Researcher: The target is a Rap1a/Tai family immunity protein from Gammaproteobacteria: MITCSASATFTSGNDLKSYMDENEKGGTFLGGVYSGYVIGVHDAFDSVLFCTPENVTAGQVTAVISKYMKANPELWNQPADAIIVEALKKAFPCKKF

The starting design is a 63-residue minibinder: MSEYRKIAREMAEIARELLEEAKEYAKENGGDLDSEEGIELAKIAGYLESLKEAIELMEEEEQ

Co-folded model of the target and the binder:
């Protein structure tokens, strides 16, 4: 049985926004955290919640998330992984359903 | 599928430790984290942090 405060470690959309701003500068540590985080969420849920075509690159995935973040500032108080999943569900829905 | 889930959990445990070590190194050393090596470390750290959070969410759901 896990009763836990581990939920206090989740990355928020506001944290992700800060990483995104650093990523747009290029050549910064926190910009690297942004790209790694986005791809990690993608890899965790691809083929489960959304279906990314084989020819889509990591850079393209990252660009999709950046566009979604900029268009939807009202979501920044939500968990970062939830924002990324919703963006990818919209961009790359699984067609078998 | 339980074998893949067990492996993923073990990797998440290792990733959690590595992420904390990477964050501590950055705090203690004040090094040039904006170098190519620092940025590659940052990508790994971000990837592992997201995987750790996904695993914690899956474990929470199993309760």
């Amino acid at each position: 049985m896990i009763t836990c405060s581990a939920s206090a470690t989740f990355t928020s959309g506001n944290d992700l926004k800060s990483y995104m701003d650093e990523n747009e500068k290029g050549g910064t540590f926190l910009g690297g955290v942004y790209s790694g985080y986005v791809i990690g969420v993608h890899d965790a849920f691809d083929s489960v919640l959304f279906c990314t075509p084989e020819n889509v690159t990591a850079g393209q995935v990252t660009a999709v998330i950046s566009k979604y973040m900029k268009a939807n500032p009202e979501l920044w108080n939500q968990p970062a992984d939830a924002i990324i999943v919703e963006a990818l569900k919209k961009a790359f829905p699984c067609k078998k359903f | 599928m339980s074998e893949y889930r067990k492996i993923a959990r073990e990797m998440a445990e290792i990733a959690r430790e590595l992420l904390e070590e990477a964050k501590e190194y950055a705090k203690e050393n004040g090094g040039d984290l904006d170098s190519e090596e620092g940025i590659e470390l940052a990508k790994i750290a971000g990837y592992l942090e997201s995987l750790k959070e996904a695993i914690e969410l899956m474990e929470e759901e199993e309760q």

How does it sit?

Modeller: All structures and outcomes here are computed predictions, not measurements. The binder's second helix lies along the target's helical stretch from F29 to F45. Binder Y47 hydrogen-bonds to target G36 and D43, and binder E53 to target T11 and Y37. The binder's loop meets target T28 and F29.

Researcher: Binder A42 rests on target F29, G32 and V33, while L57 has no lasting contact. Does A42G+L57K hurt binding?

Modeller: No, it is predicted to help, and becomes the incumbent, the design we build on. G42 makes a backbone hydrogen bond with target V33, while K57 touches target F10 and forms a salt bridge with target D81. Closer approach or charge pairing could explain the gain.

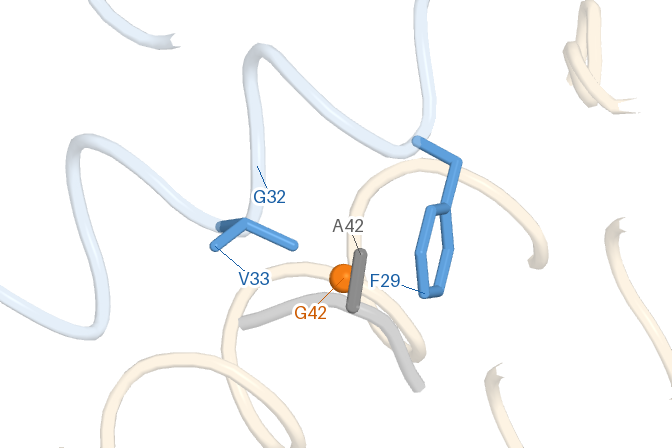
A42G beside target F29, G32 and V33, with the old side chain gray, the new orange and target residues blue. Only one of the repeated predictions is pictured each time, with dashes for its possible hydrogen bonds; some don't hold up in repeat predictions, and the text doesn't count them.

Researcher: Binder E53 bonds to target T11 and Y37, and E56 leans on target F10. Does E53D+E56L leave binding intact?

Modeller: Yes, and predicted binding improves, so both carry forward. D53 keeps those hydrogen bonds, L56 covers target A8 and F10, and binder K52 gains a bond to target T9's backbone. Leucine plausibly suits that nonpolar patch better than glutamate.

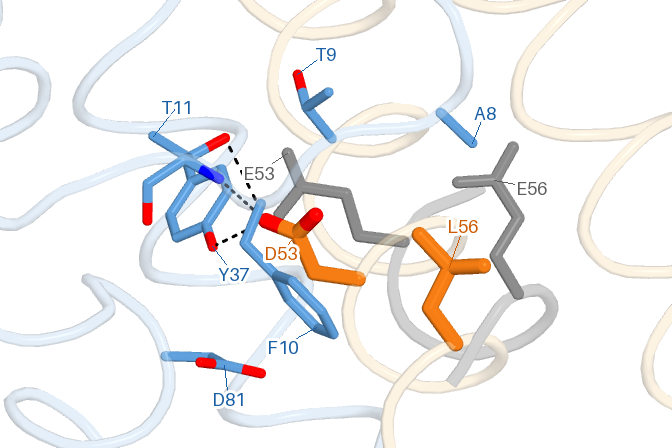
E53D+E56L with target A8, F10, T11 and Y37.

Researcher: Binder G42 grazes target F29, G32 and V33, and binder G46 grazes target V33, G36 and Y37. G42W+G46W: keep or toss?

Modeller: Toss; predicted binding is far worse. No reliable arrangement of the complex emerges. Two tryptophans probably cannot fit where the helices run so close.

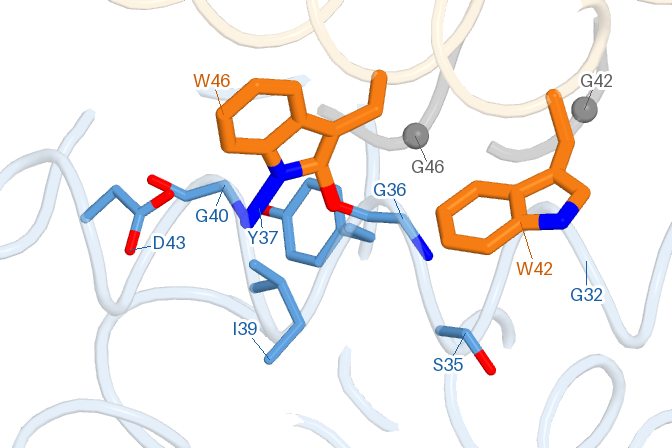
G42W+G46W near target G32, G36 and Y37.

Researcher: Binder G46 skims that target helix, and K57 now only brushes target F10 and D81. Is G46L+K57G predicted to bind more strongly?

Modeller: No, it appears to bind far more weakly and cannot be placed with confidence. Leucine may wedge the helices apart, while glycine at 57 may destabilize the binder's helix.

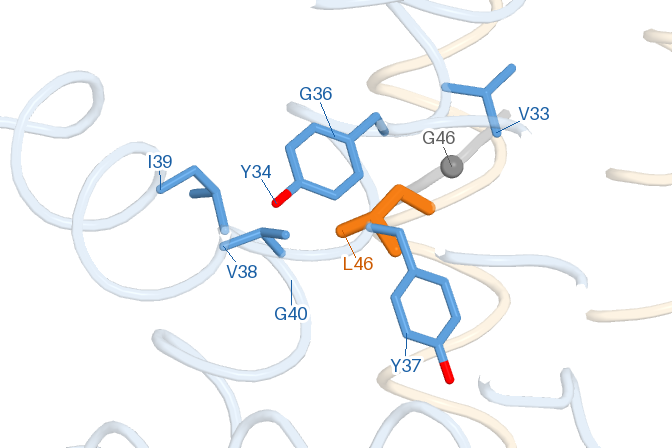
G46L, laid onto the earlier design's pose, near target V33, G36 and Y37.

Researcher: Binder A22 contacts target F29, and binder L56 covers target A8 and F10. Does A22F+L56D hurt binding?

Modeller: Yes, it hurts predicted binding. F22 finds no stable partner, binder L19 loses target F29, and D56 retains only target F10. Bulk at 22 or charge against a nonpolar patch could be responsible.

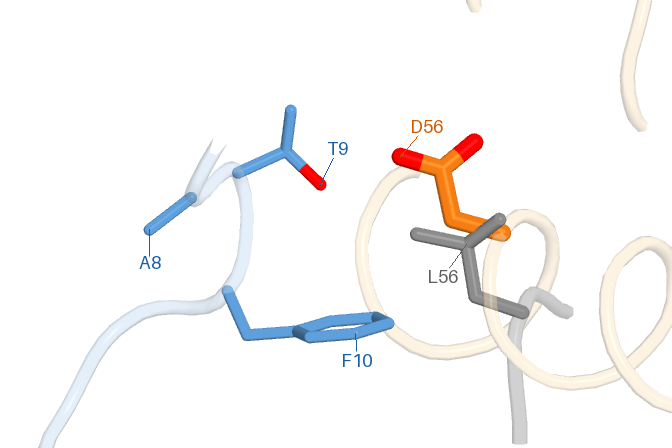
L56D beside target A8, T9 and F10.

Researcher: Binder G42 lies near target G32, binder L51 grazes target G40, and binder K52 touches target A8 and bonds to T9. Does G42R+L51T+K52G leave binding intact?

Modeller: No, modelled binding is severely impaired, with no dependable placement. Arginine probably crowds the close approach at 42, though threonine and glycine could also weaken the helix.

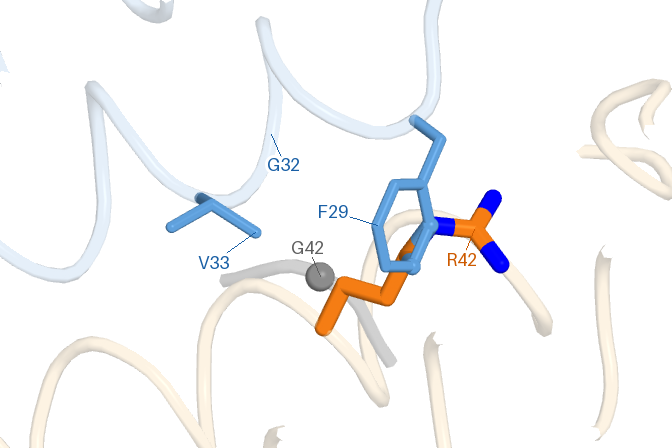
G42R with target F29, G32 and V33.

Researcher: Binder E49 lies against target Y37, and binder L51 brushes target G40. E49N+L51A: keep or toss?

Modeller: Toss; computed binding worsens. N49 trades target Y37 for a hydrogen bond to target T11, A51 makes no lasting contact, and packing on target F29 and F45 diminishes. The new bond apparently cannot repay those losses.

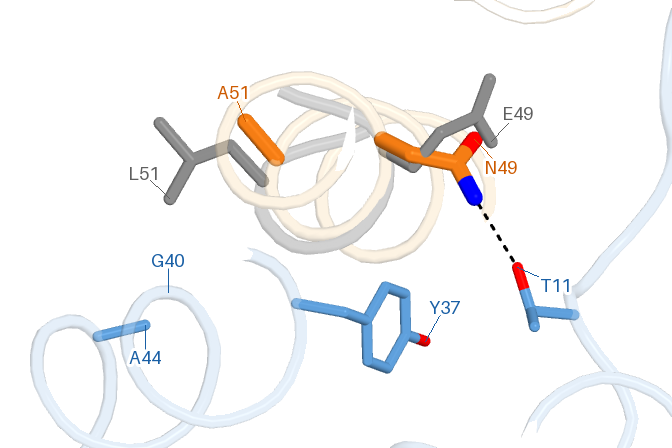
E49N+L51A near target T11, Y37, G40 and A44.

Researcher: Binder L33 meets target F29, and binder S50 sits against target Y37, G40 and V41. Is L33I+S50G predicted to bind more strongly?

Modeller: Yes, it appears to, and becomes the incumbent. I33 keeps target F29, while G50 only skims serine's former partners. Binder G46 gains a backbone hydrogen bond with target Y37, and binder Y47 and L51 settle onto target G36 and G40. Removing the side chain may let the helices nestle closer.

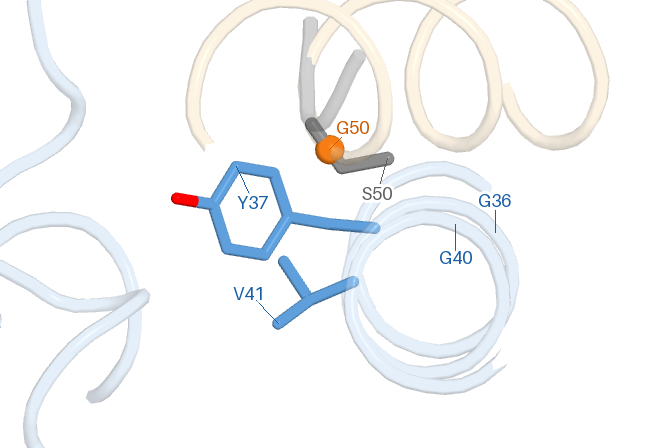
S50G facing target G36, Y37, G40 and V41.

Researcher: Binder E49 touches target Y37, and binder D53 bonds to target Y37 and T11's backbone. Does E49I+D53E hurt binding?

Modeller: No, predicted binding is essentially unchanged, so the incumbent stays. I49 keeps target Y37 and E53 adds a bond to target T11, but binder K52 loses its bond to target T9. These changes may cancel.

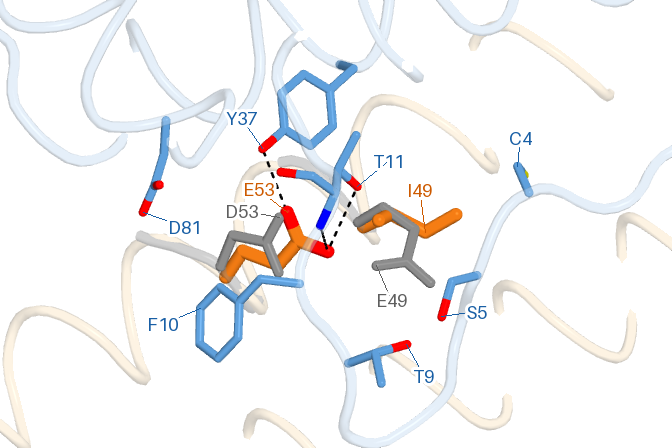
E49I+D53E with target T9, F10, T11 and Y37.

Researcher: Binder E49 rests on target Y37, while binder G50 skims target Y37, G40 and V41. Does E49V+G50L leave binding intact?

Modeller: No, it impairs predicted binding. V49 keeps target Y37 and L50 presses against glycine's former neighbours, but hydrogen bonds from binder G46 and Y47 to target Y37 and D43 disappear. Leucine probably props the helices apart.

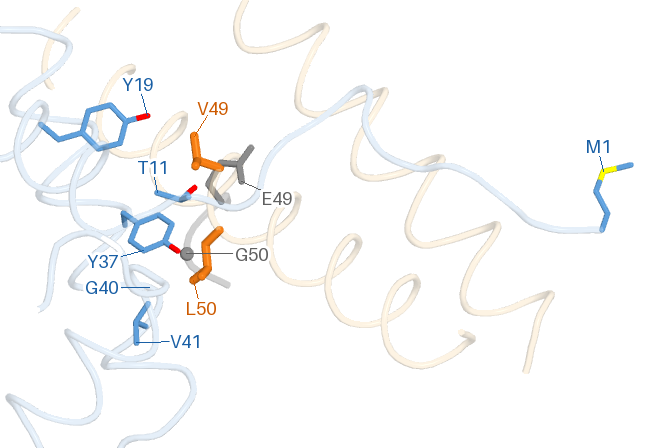
E49V+G50L near target Y37, G40 and V41.

Researcher: In the binder's first helix, L19 contacts target F29; in its second, E61 has no regular partner. L19W+E61M: keep or toss?

Modeller: Keep; modelled binding improves, giving a new incumbent. W19 spreads across target Y19, F29, L30 and V33, while M61 brushes target F45 and L49. Burying more nonpolar surface is a likely reason.

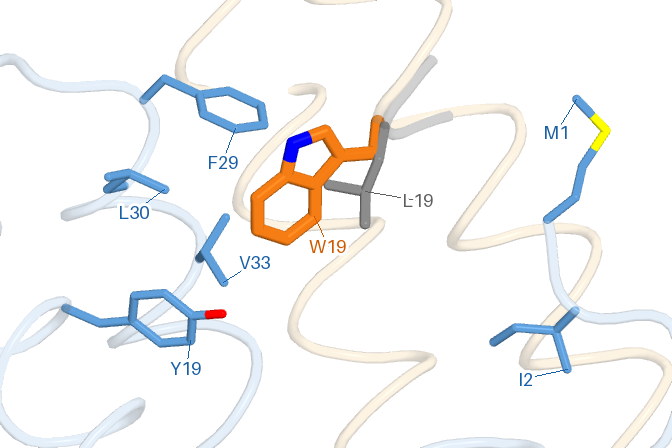
L19W among target Y19, F29, L30 and V33.

Researcher: Binder E13 makes no lasting contact, and K52 bonds to target T9's backbone. Is E13L+K52W predicted to bind more strongly?

Modeller: No, it appears to bind more weakly. L13 remains unengaged, and W52 touches target T9 without the hydrogen bond. That exposed loop backbone may prefer lysine's flexible donor.

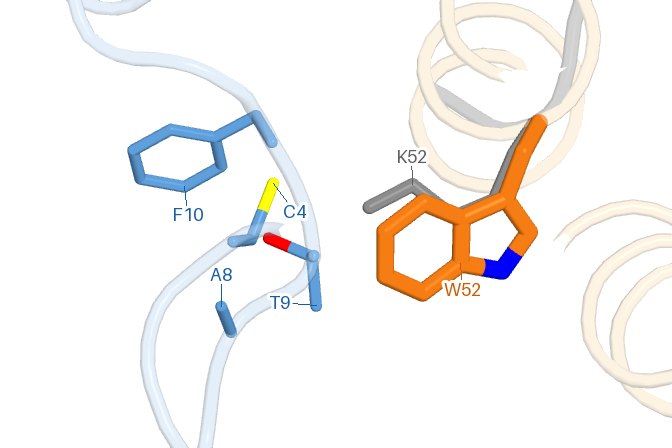
K52W beside target A8, T9 and F10.

Researcher: Binder W19 covers target Y19, F29, L30 and V33, and binder E49 meets target Y37. Does W19I+E49I hurt binding?

Modeller: No, it is expected to help, and both join the incumbent. I19 contacts target C4 and F29, binder I49 spans target A6 and Y37, and binder I33 gains target I2. The smaller residue at 19 may give the target's N-terminal loop room to settle against the binder.

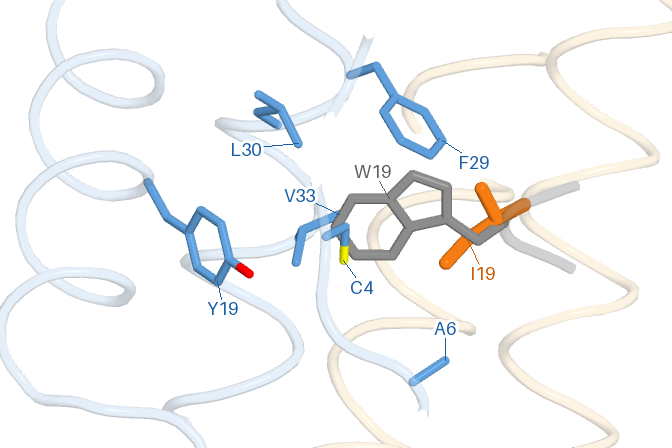
W19I with target C4, Y19, F29 and V33.

Researcher: Binder R16 grazes target A6, binder E37 has no stable contact, and G38 brushes target F29. Does R16Q+E37P+G38A leave binding intact?

Modeller: Yes, and computed binding improves, so all three carry forward. Q16 hydrogen-bonds to target A6's backbone, while P37 and A38 add no contacts. The bond may anchor the target's loop, and proline and alanine may steady the start of the binder's second helix.

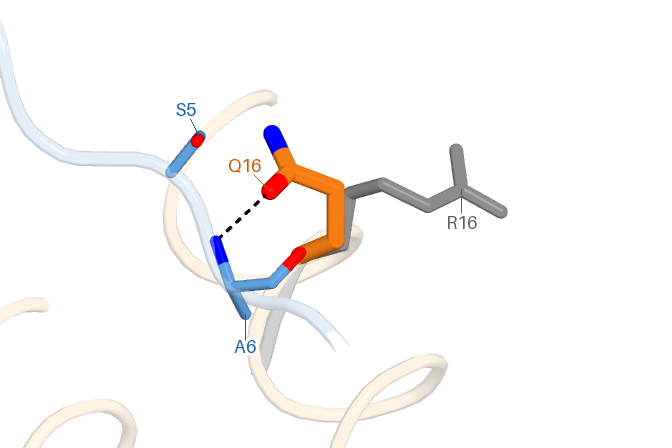
R16Q beside target S5 and A6.

Researcher: Binder A22 rests on target F29, and binder G42 skims target F29, G32 and V33. A22I+G42A: keep or toss?

Modeller: Toss; predicted binding worsens. I22 keeps target F29, and A42 presses on target F29 and G32. No lost contact explains the decline, though either site may be too tight for added bulk.

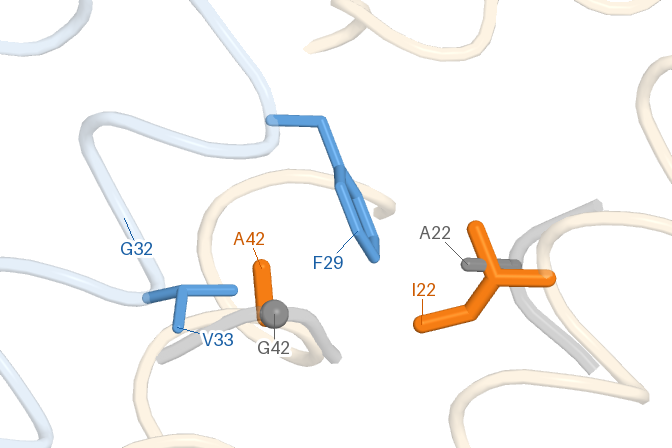
A22I+G42A near target F29, G32 and V33.

Researcher: Binder Q16 bonds to target A6, and binder I49 touches target A6 and Y37. Is Q16L+I49F predicted to bind more strongly?

Modeller: No, it appears comparable, and the incumbent stands. F49 reaches target T9, F10 and Y37, but binder L16 disengages and binder D53 loses its bonds to target T11. Aromatic packing may offset the missing hydrogen bonds.

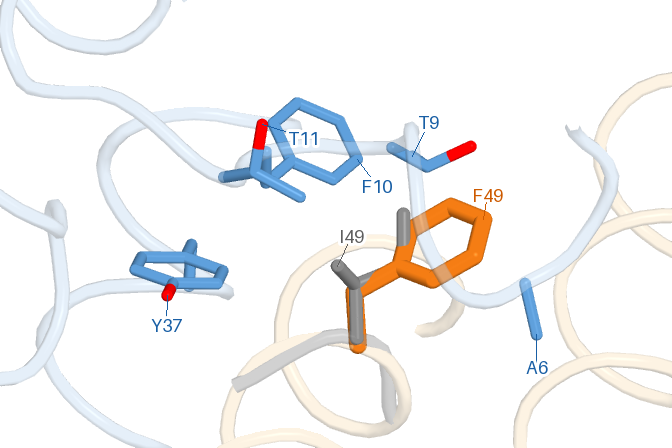
I49F among target A6, T9, F10, T11 and Y37.

Researcher: Binder D34 touches target T28 and bonds to F29's backbone, while binder K57 lies on target F10 and F45. Does D34N+K57L hurt binding?

Modeller: No, modelled binding is essentially unchanged, and neither mutation is adopted. N34 preserves both contacts, and L57 keeps only target F45. Neither charge seems essential here.

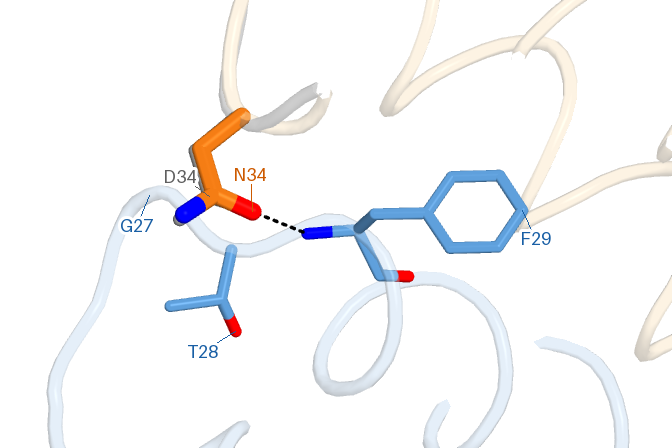
D34N beside target G27, T28 and F29.

Researcher: Binder A12 lightly touches target A6 and S7, and binder A38 grazes target F29. Does A12Q+A38Y leave binding intact?

Modeller: No, predicted binding suffers. Q12 rests against target S7, and Y38 still only grazes target F29. The contacts offer no clear explanation.

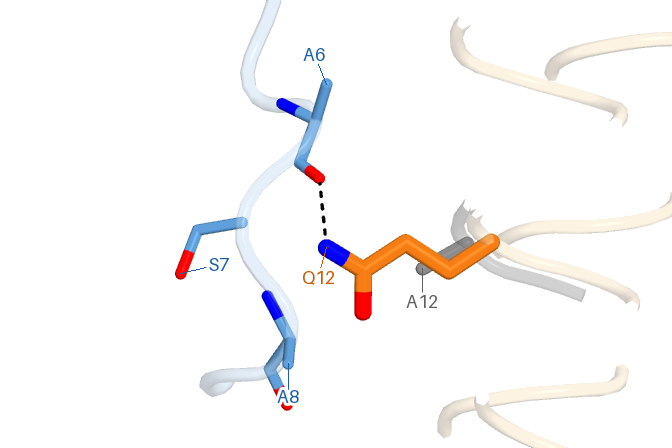
A12Q near target A6, S7 and A8.

Researcher: Binder K23 leans on target I2, and binder G50 skims target Y37, G40 and V41. K23Y+G50R: keep or toss?

Modeller: Toss; computed binding is far worse. Y23 scarcely reaches target I2. R50 forms a salt bridge with target D81, but binder G46 and Y47 lose their backbone bonds to target Y37 and G36. Like leucine, arginine probably disrupts the close fit between helices.

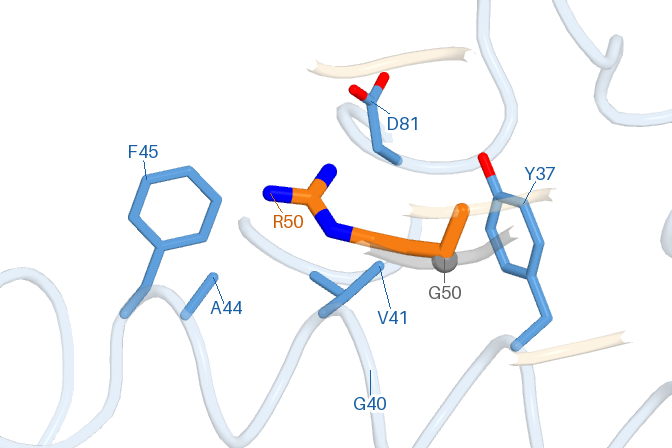
G50R with target Y37, G40, V41 and D81.

Researcher: Which design comes out best overall?

Modeller: The incumbent carrying R16Q+L19I+L33I+E37P+G38A+A42G+E49I+S50G+E53D+E56L+L57K+E61M. It is predicted to bind far better than the start, with a confidently modelled interface. Its sequence is: MSEYRKIAREMAEIAQELIEEAKEYAKENGGDIDSEPAIELGKIAGYLIGLKDAILKMEEMEQ

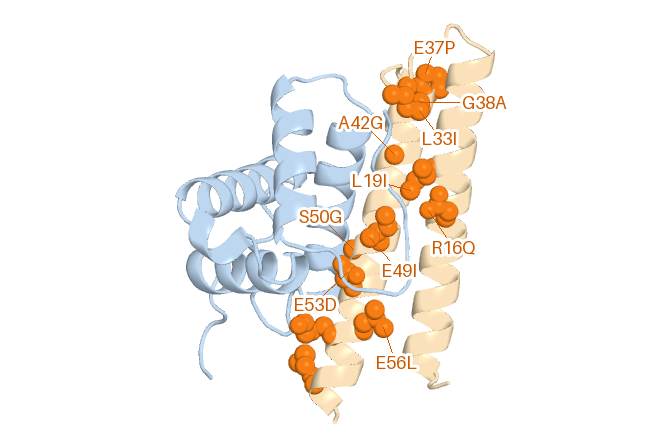
The final complex, with the target pale blue, the binder pale orange and side chains that differ from the start as orange spheres.

Researcher: What does this target want from a binder?

Modeller: The predictions favor a flat helical face, with glycines at binder positions 42, 46 and 50 opposite the target helix bearing G32, G36 and G40. Mutations come in groups, so individual preferences remain inferences.

Around that face, they favor nonpolar packing: binder I19, A22 and I33 around target F29; binder I49 between target A6 and Y37; binder L56 on target F10; and binder L51, A54 and M58 over target A44 and F45. They also favor hydrogen-bonding side chains, with binder Y47 reaching target D43, binder D53 reaching target T11 and Y37, and binder Q16, D34 and K52 holding the target's backbone.

Avoid enlarging the three glycines, even to gain a salt bridge. More tentatively, the predictions disfavor bulk at binder position 22, aspartate at 56 and replacing the lysine at 52.